# Designing a minibinder against a phage tail assembly protein

The target is a phage tail assembly protein.

Target sequence: MGLAKELRARRKVEAREVNVPAWSDDDGPFKLYCRPITCYDLDRLQKKHPNFLSNTTIGAMVDLILMKALDESGDKIFAAADRIDLMGEETNVISDIANQMFAEIESVEALEGN

Starting binder: SPLDAEEVEELARELEADFRIFFPRYVEAFRRVAARHLPAGEPWDEAVQRRFARKLAEVAGLNPILEEMILGRVREVARRRAARQ

A model of the two together, with the target as the first chain:
Amino acid sequence: MGLAKELRARRKVEAREVNVPAWSDDDGPFKLYCRPITCYDLDRLQKKHPNFLSNTTIGAMVDLILMKALDESGDKIFAAADRIDLMGEETNVISDIANQMFAEIESVEALEGN
Amino acid sequence: SPLDAEEVEELARELEADFRIFFPRYVEAFRRVAARHLPAGEPWDEAVQRRFARKLAEVAGLNPILEEMILGRVREVARRRAARQ
């Protein structure tokens, strides 16, 4: 196992629960899960959305959700075909989910290789 | 050019409207920071915008990535205001 992989493995990071009140049913708010956003995730987002960090858009937040949202079993909830339906959702619902996902981002110092 | 009190109120409304779209979880923190740190008598330039975003990140406990994204929206609001002059 390479050193970088071993160093990453020391950081036992589990998927965090994200509650979505707008998608509630009789049992309470809809729940989805997400692991921390990685450098690879940001790179993929920035290829499609070059200004993702400097001037984000709701469409970029939808793409983040499509990429990162998991069910309780750790399987992706959404496929690429779901994009059109998520784009039909109210903006504050989408951005609320994305805000919760960004709270999982590592510090800039860690991301910059400090 | 320095903002007067009416311009500060208008700026606060525009920033809050943008926050309700992009950062709904941080609207209350925005209101607290805006009440104390959107300065009358200063121009709304890059340095002031960065200082505001940094203070918001401090109050809300935001990581540097969220701080940068918030600064990006703050700059976009500034660009839209300048275009209306």

Every structure and binding effect described here is inferred by computation, not measured.

## Step 1

What happens if the binder's Arg25 goes to Lys and Ile65 to Ser?

Prediction: The pair is expected to be very harmful. Loop residue Arg25 lies against the target's Asp96, Asn99 and Gln100, forming a salt bridge with Asp96, while Ile65 only grazes target Leu53. Lysine keeps the charge, yet the variant cannot be placed reliably, and neither edit can be blamed alone. The starting design remains the template, the best so far.

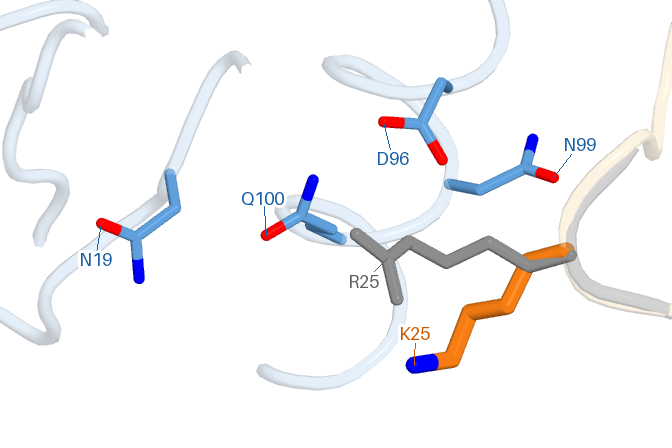
Binder Arg25 to Lys, overlaid on the template's pose, with the old side chain gray, the new orange, and target residues including Asp96, Asn99 and Gln100 blue. These views use one predicted model apiece and draw its polar contacts as dashes; the description keeps to bonds found in a majority of the models.

## Step 2

What about Arg25 to Gln alone?

Prediction: This edit is predicted to be severely harmful and is dropped. No dependable binding arrangement emerges. Glutamine is shorter and neutral, so arginine's reach and charge probably matter beside target Asp96.

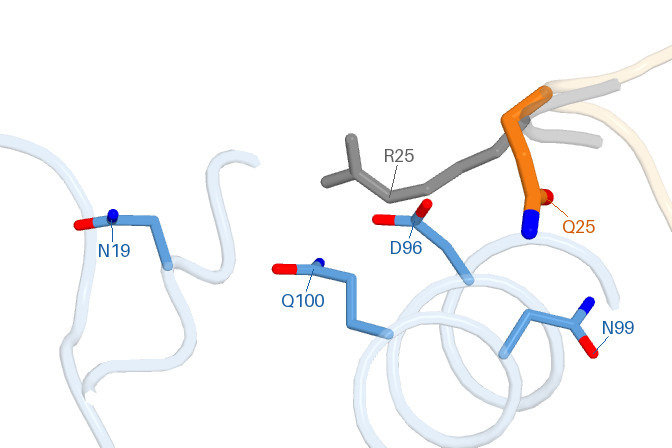
Binder Arg25 to Gln, beside target Asp96, Asn99 and Gln100.

## Step 3

How does the binder fare with Arg20 to Ala and Met69 to Arg?

Prediction: The computed effect is very harmful, so the template stays. Arg20 merely brushes target Asn92, whereas Met69, on helix 4, nestles against target Phe52, Leu53, Thr56 and Phe102. Putting a charge in that largely hydrophobic patch may explain why no convincing complex forms.

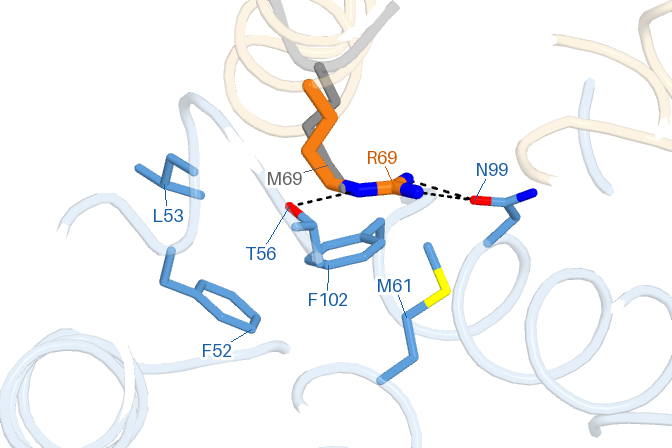
Binder Met69 to Arg, with target Phe52, Leu53, Thr56 and Phe102.

## Step 4

What does Ile65 to Ala do?

Prediction: It is predicted to be harmless, but brings no gain and is not kept. Alanine rests against target Phe102 instead of grazing Leu53. Elsewhere, binder Phe22 loses contact with target Thr56, and binder Arg73 loses its hydrogen bond to target Asn55, with no evident net cost.

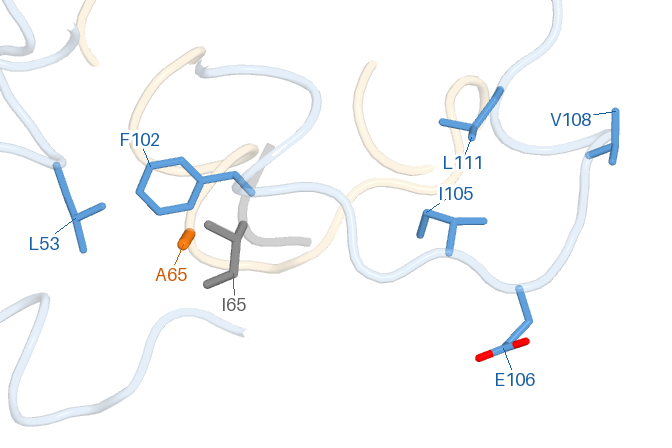
Binder Ile65 to Ala, near target Leu53 and Phe102.

## Step 5

What follows from Arg20 to Gln, Phe22 to Leu and Glu76 to Asp?

Prediction: The trio is modelled as harmful and set aside. Phe22, on helix 1, lies across target Thr56, Thr57 and Ile58. Leucine keeps the backbone hydrogen bond to target Asn99 but meets Ile58 and Met61, and the binder shifts. The other edits remove faint contacts with target Asn92 and Asn55. A broad ring may suit this surface better, though that edit is not isolated.

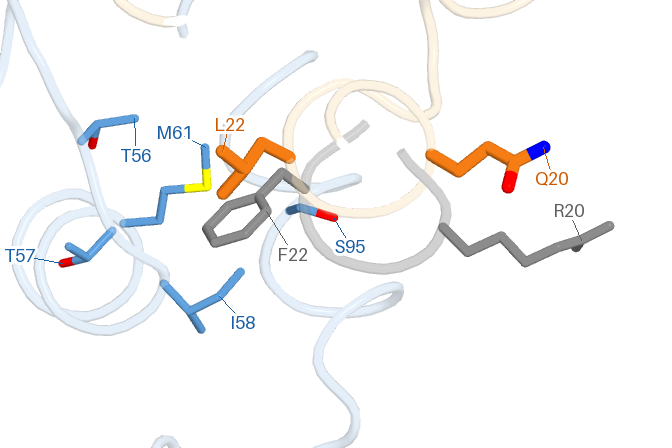
Binder Phe22 to Leu and Arg20 to Gln, with target Thr56, Thr57, Ile58 and Met61.

## Step 6

And Arg50 to Gln with Leu66 to Gln?

Prediction: Together they are predicted to be helpful, and both enter the template. Position 50, on helix 3, has no lasting target contact before or after. Gln66 leans on target Phe102 as leucine did, now with a polar tip. These contacts do not explain the gain.

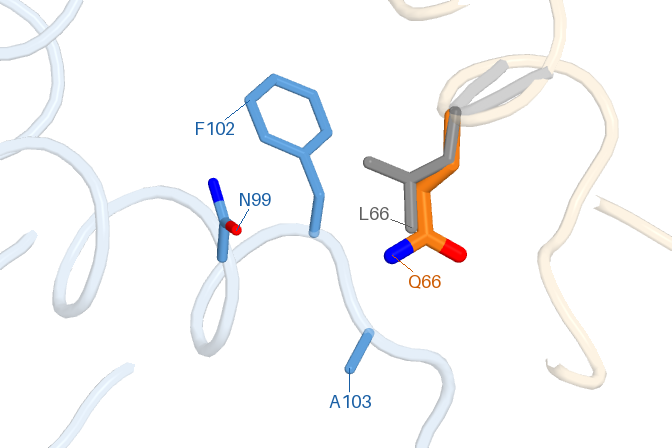
Binder Leu66 to Gln, beside target Asn99, Phe102 and Ala103.

## Step 7

What if Gln66 now goes to Arg, and Glu76 to Ile?

Prediction: A very harmful result is expected, and neither edit stays. Arg66 keeps touching target Phe102 and adds a hydrogen bond to Asn99, while Ile76 settles against target Asn55. However, binder Asn63 loses its hydrogen bond to the target's Phe102 backbone, and binder Phe22 leaves target Thr56. Step 4 tolerates the latter loss, making the broken hydrogen bond the likelier cost.

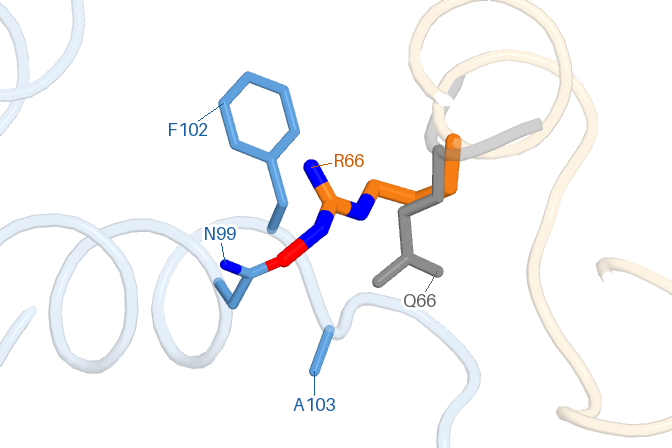
Binder Gln66 to Arg, with target Asn99, Phe102 and Ala103.

## Step 8

How do Asn63 to Tyr, Glu68 to Leu and Met69 to Ser play out?

Prediction: They are computed to be severely harmful, leaving the template unchanged. The variant has no trustworthy placement. Tyrosine replaces the amide that bonds to target Phe102, leucine alters a contact with target Leu53, and serine is probably too small to fill methionine's place. Any of these could contribute.

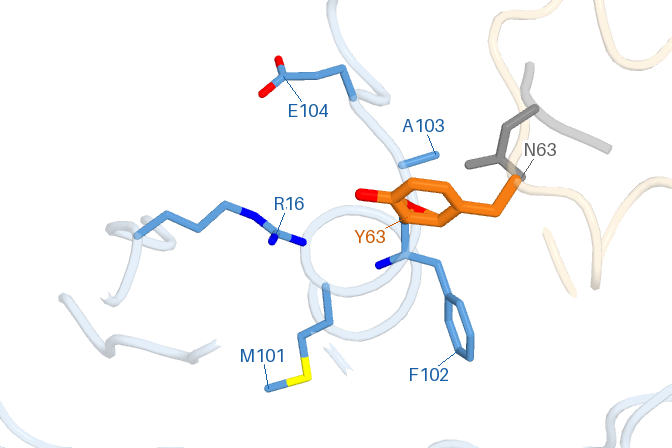
Binder Asn63 to Tyr, near target Phe102, Ala103 and Glu104.

## Step 9

What comes of pairing Arg20 to Gln with Ile65 to Ala?

Prediction: This combination is predicted to be very harmful and is discarded. In the template, Arg20 skims target Asn92 and Ile65 now rests on target Phe102. The variant finds no reliable fit, although earlier designs carrying either edit do. The combination or the changed template may matter; the contacts cannot say which.

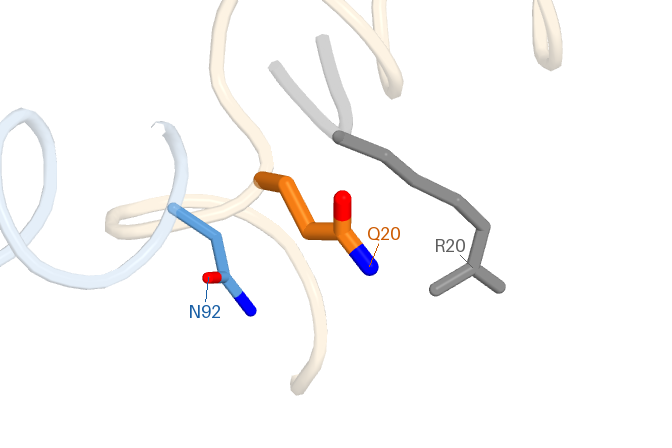
Binder Arg20 to Gln, overlaid on the template's pose beside target Asn92.

## Step 10

Where do Phe22 to His and Met69 to Ala lead?

Prediction: The modelled outcome is very harmful, so the template stands. No credible complex appears. Histidine offers a more polar ring to target Ile58, and alanine lacks methionine's reach toward target Phe52 and Phe102. Lost hydrophobic packing is a plausible cause.

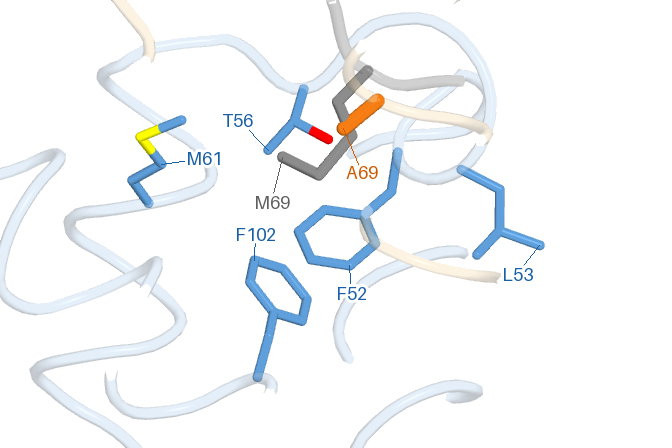
Binder Met69 to Ala, with target Phe52, Leu53, Thr56 and Phe102.

## Step 11

What about Val59 to Arg, Glu68 to Tyr and Arg73 to Lys?

Prediction: These edits are predicted to be helpful, and all are carried forward. Tyr68 extends glutamate's contact with target Leu53 to Ser54. Lys73 keeps the hydrogen bond to target Asn55, and also lies against Thr56 and bonds to its backbone. Position 59 still makes no persistent contact. Fuller coverage by helix 4 may explain the gain, but the credit cannot be divided.

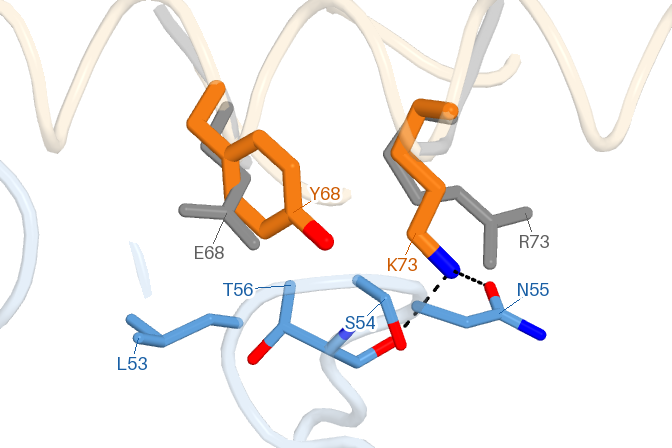
Binder Arg73 to Lys and Glu68 to Tyr, with target Leu53, Ser54, Asn55 and Thr56.

## Step 12

How does the template respond to Ala40 to Gly and Val74 to Leu?

Prediction: The pair is expected to be very harmful and is left behind. Neither position steadily touches the target, before or after. Yet binder Ile21 loses target Ile58, while binder Asn63 gains contact with target Glu104. A looser loop or a bulkier side chain on helix 4 might disturb the binder's own shape.

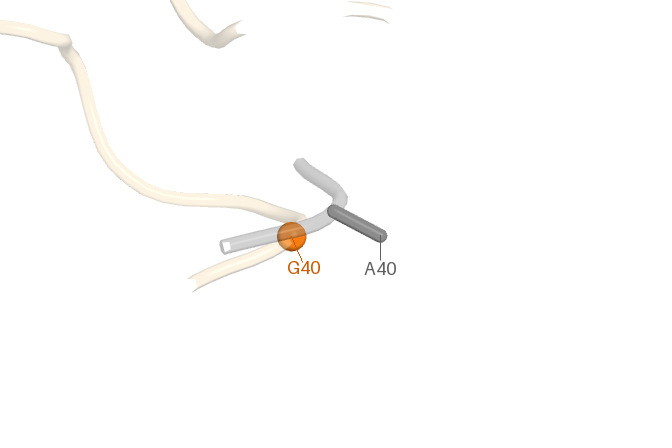
Binder Ala40 to Gly, with the old binder overlaid on the new pose and no target residue nearby.

## Step 13

What do Glu6 to Arg and Glu14 to Asp bring?

Prediction: They are computed to be harmless, though not adopted. Old and new side chains at these helix 1 positions lack lasting target contacts, which may be why even a charge reversal matters little.

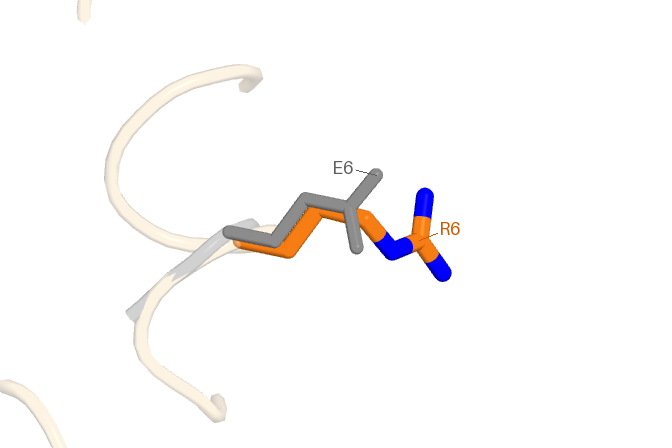
Binder Glu6 to Arg, with no target residue close enough to draw.

## Step 14

What is the effect of Asp18 to Glu?

Prediction: The edit is predicted to be helpful and joins the template. It lengthens a helix 1 side chain while preserving its charge. Neither version holds a target contact, so the interface offers no direct explanation.

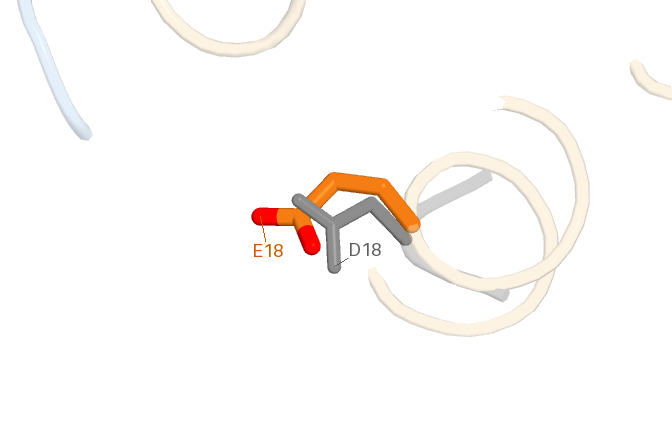
Binder Asp18 to Glu, with no target residue nearby.

## Step 15

And Glu9 to Arg?

Prediction: This reversal is modelled as harmless, and the template keeps Glu9. Neither side chain engages the target consistently, suggesting that charge here has little influence.

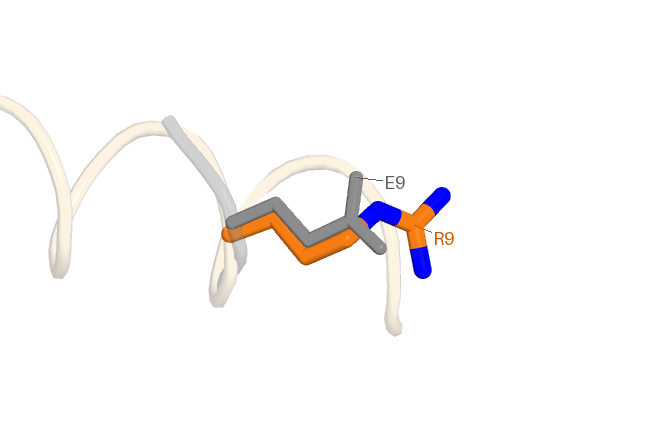
Binder Glu9 to Arg, with no target residue in drawing range.

## Step 16

What results from Asn63 to Gly, Tyr68 to His and Gly72 to Arg?

Prediction: The set is expected to be severely harmful and is rejected. The binder's placement becomes uncertain. Glycine removes the side chain that bonds to target Phe102, histidine offers target Leu53 and Ser54 a smaller ring, and arginine may crowd target Ser54, which Gly72 just grazes.

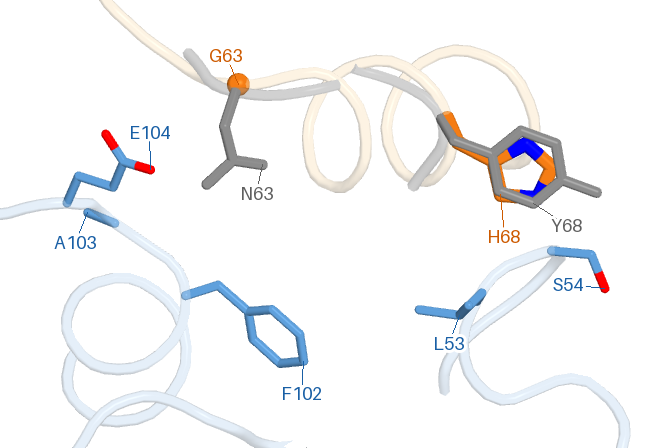
Binder Tyr68 to His and Asn63 to Gly, overlaid on the template's pose near target Leu53, Ser54 and Phe102.

## What does this target want from a binder?

The best design comes from step 14 and is predicted to be far better than the start. It carries Asp18 to Glu, Arg50 to Gln, Val59 to Arg, Leu66 to Gln, Glu68 to Tyr and Arg73 to Lys.

Final binder: SPLDAEEVEELARELEAEFRIFFPRYVEAFRRVAARHLPAGEPWDEAVQQRFARKLAERAGLNPIQEYMILGKVREVARRRAARQ

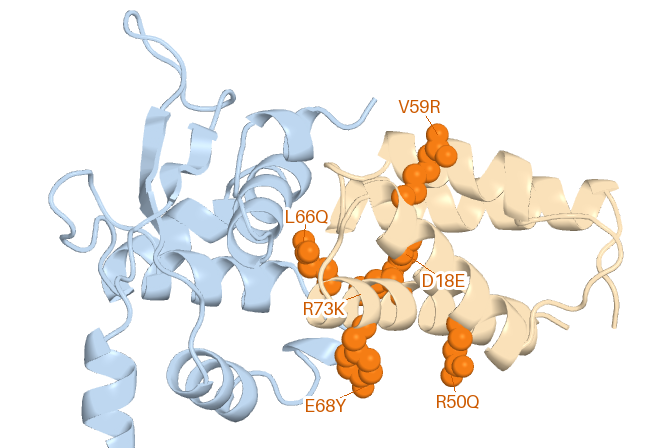
The final complex, with the target pale blue, the binder pale orange and side chains that differ from the start as orange spheres.

Around the end of helix 1, the predictions favor hydrophobic Ile21 and aromatic Phe22 against target Ile58, their backbones bonding to target Ser95 and Asn99 respectively. In the following loop, Pro24 and Tyr26 add packing, and long, positive Arg25 pairs with target Asp96.

Further along, they favor the amide of binder Asn63 at the target's Phe102 backbone, with binder Ile65 and Gln66 resting on that same residue. Hydrophobic Met69 fills the patch around target Phe52, while aromatic Tyr68 and hydrogen-bonding Lys73 cover target Leu53 through Thr56.

The predictions argue against neutralizing Arg25 and, on evidence from combined edits, against shrinking or charging Met69 or replacing Phe22 or Asn63. Positions away from the interface also deserve care, since edits there can be helpful, harmless or very harmful.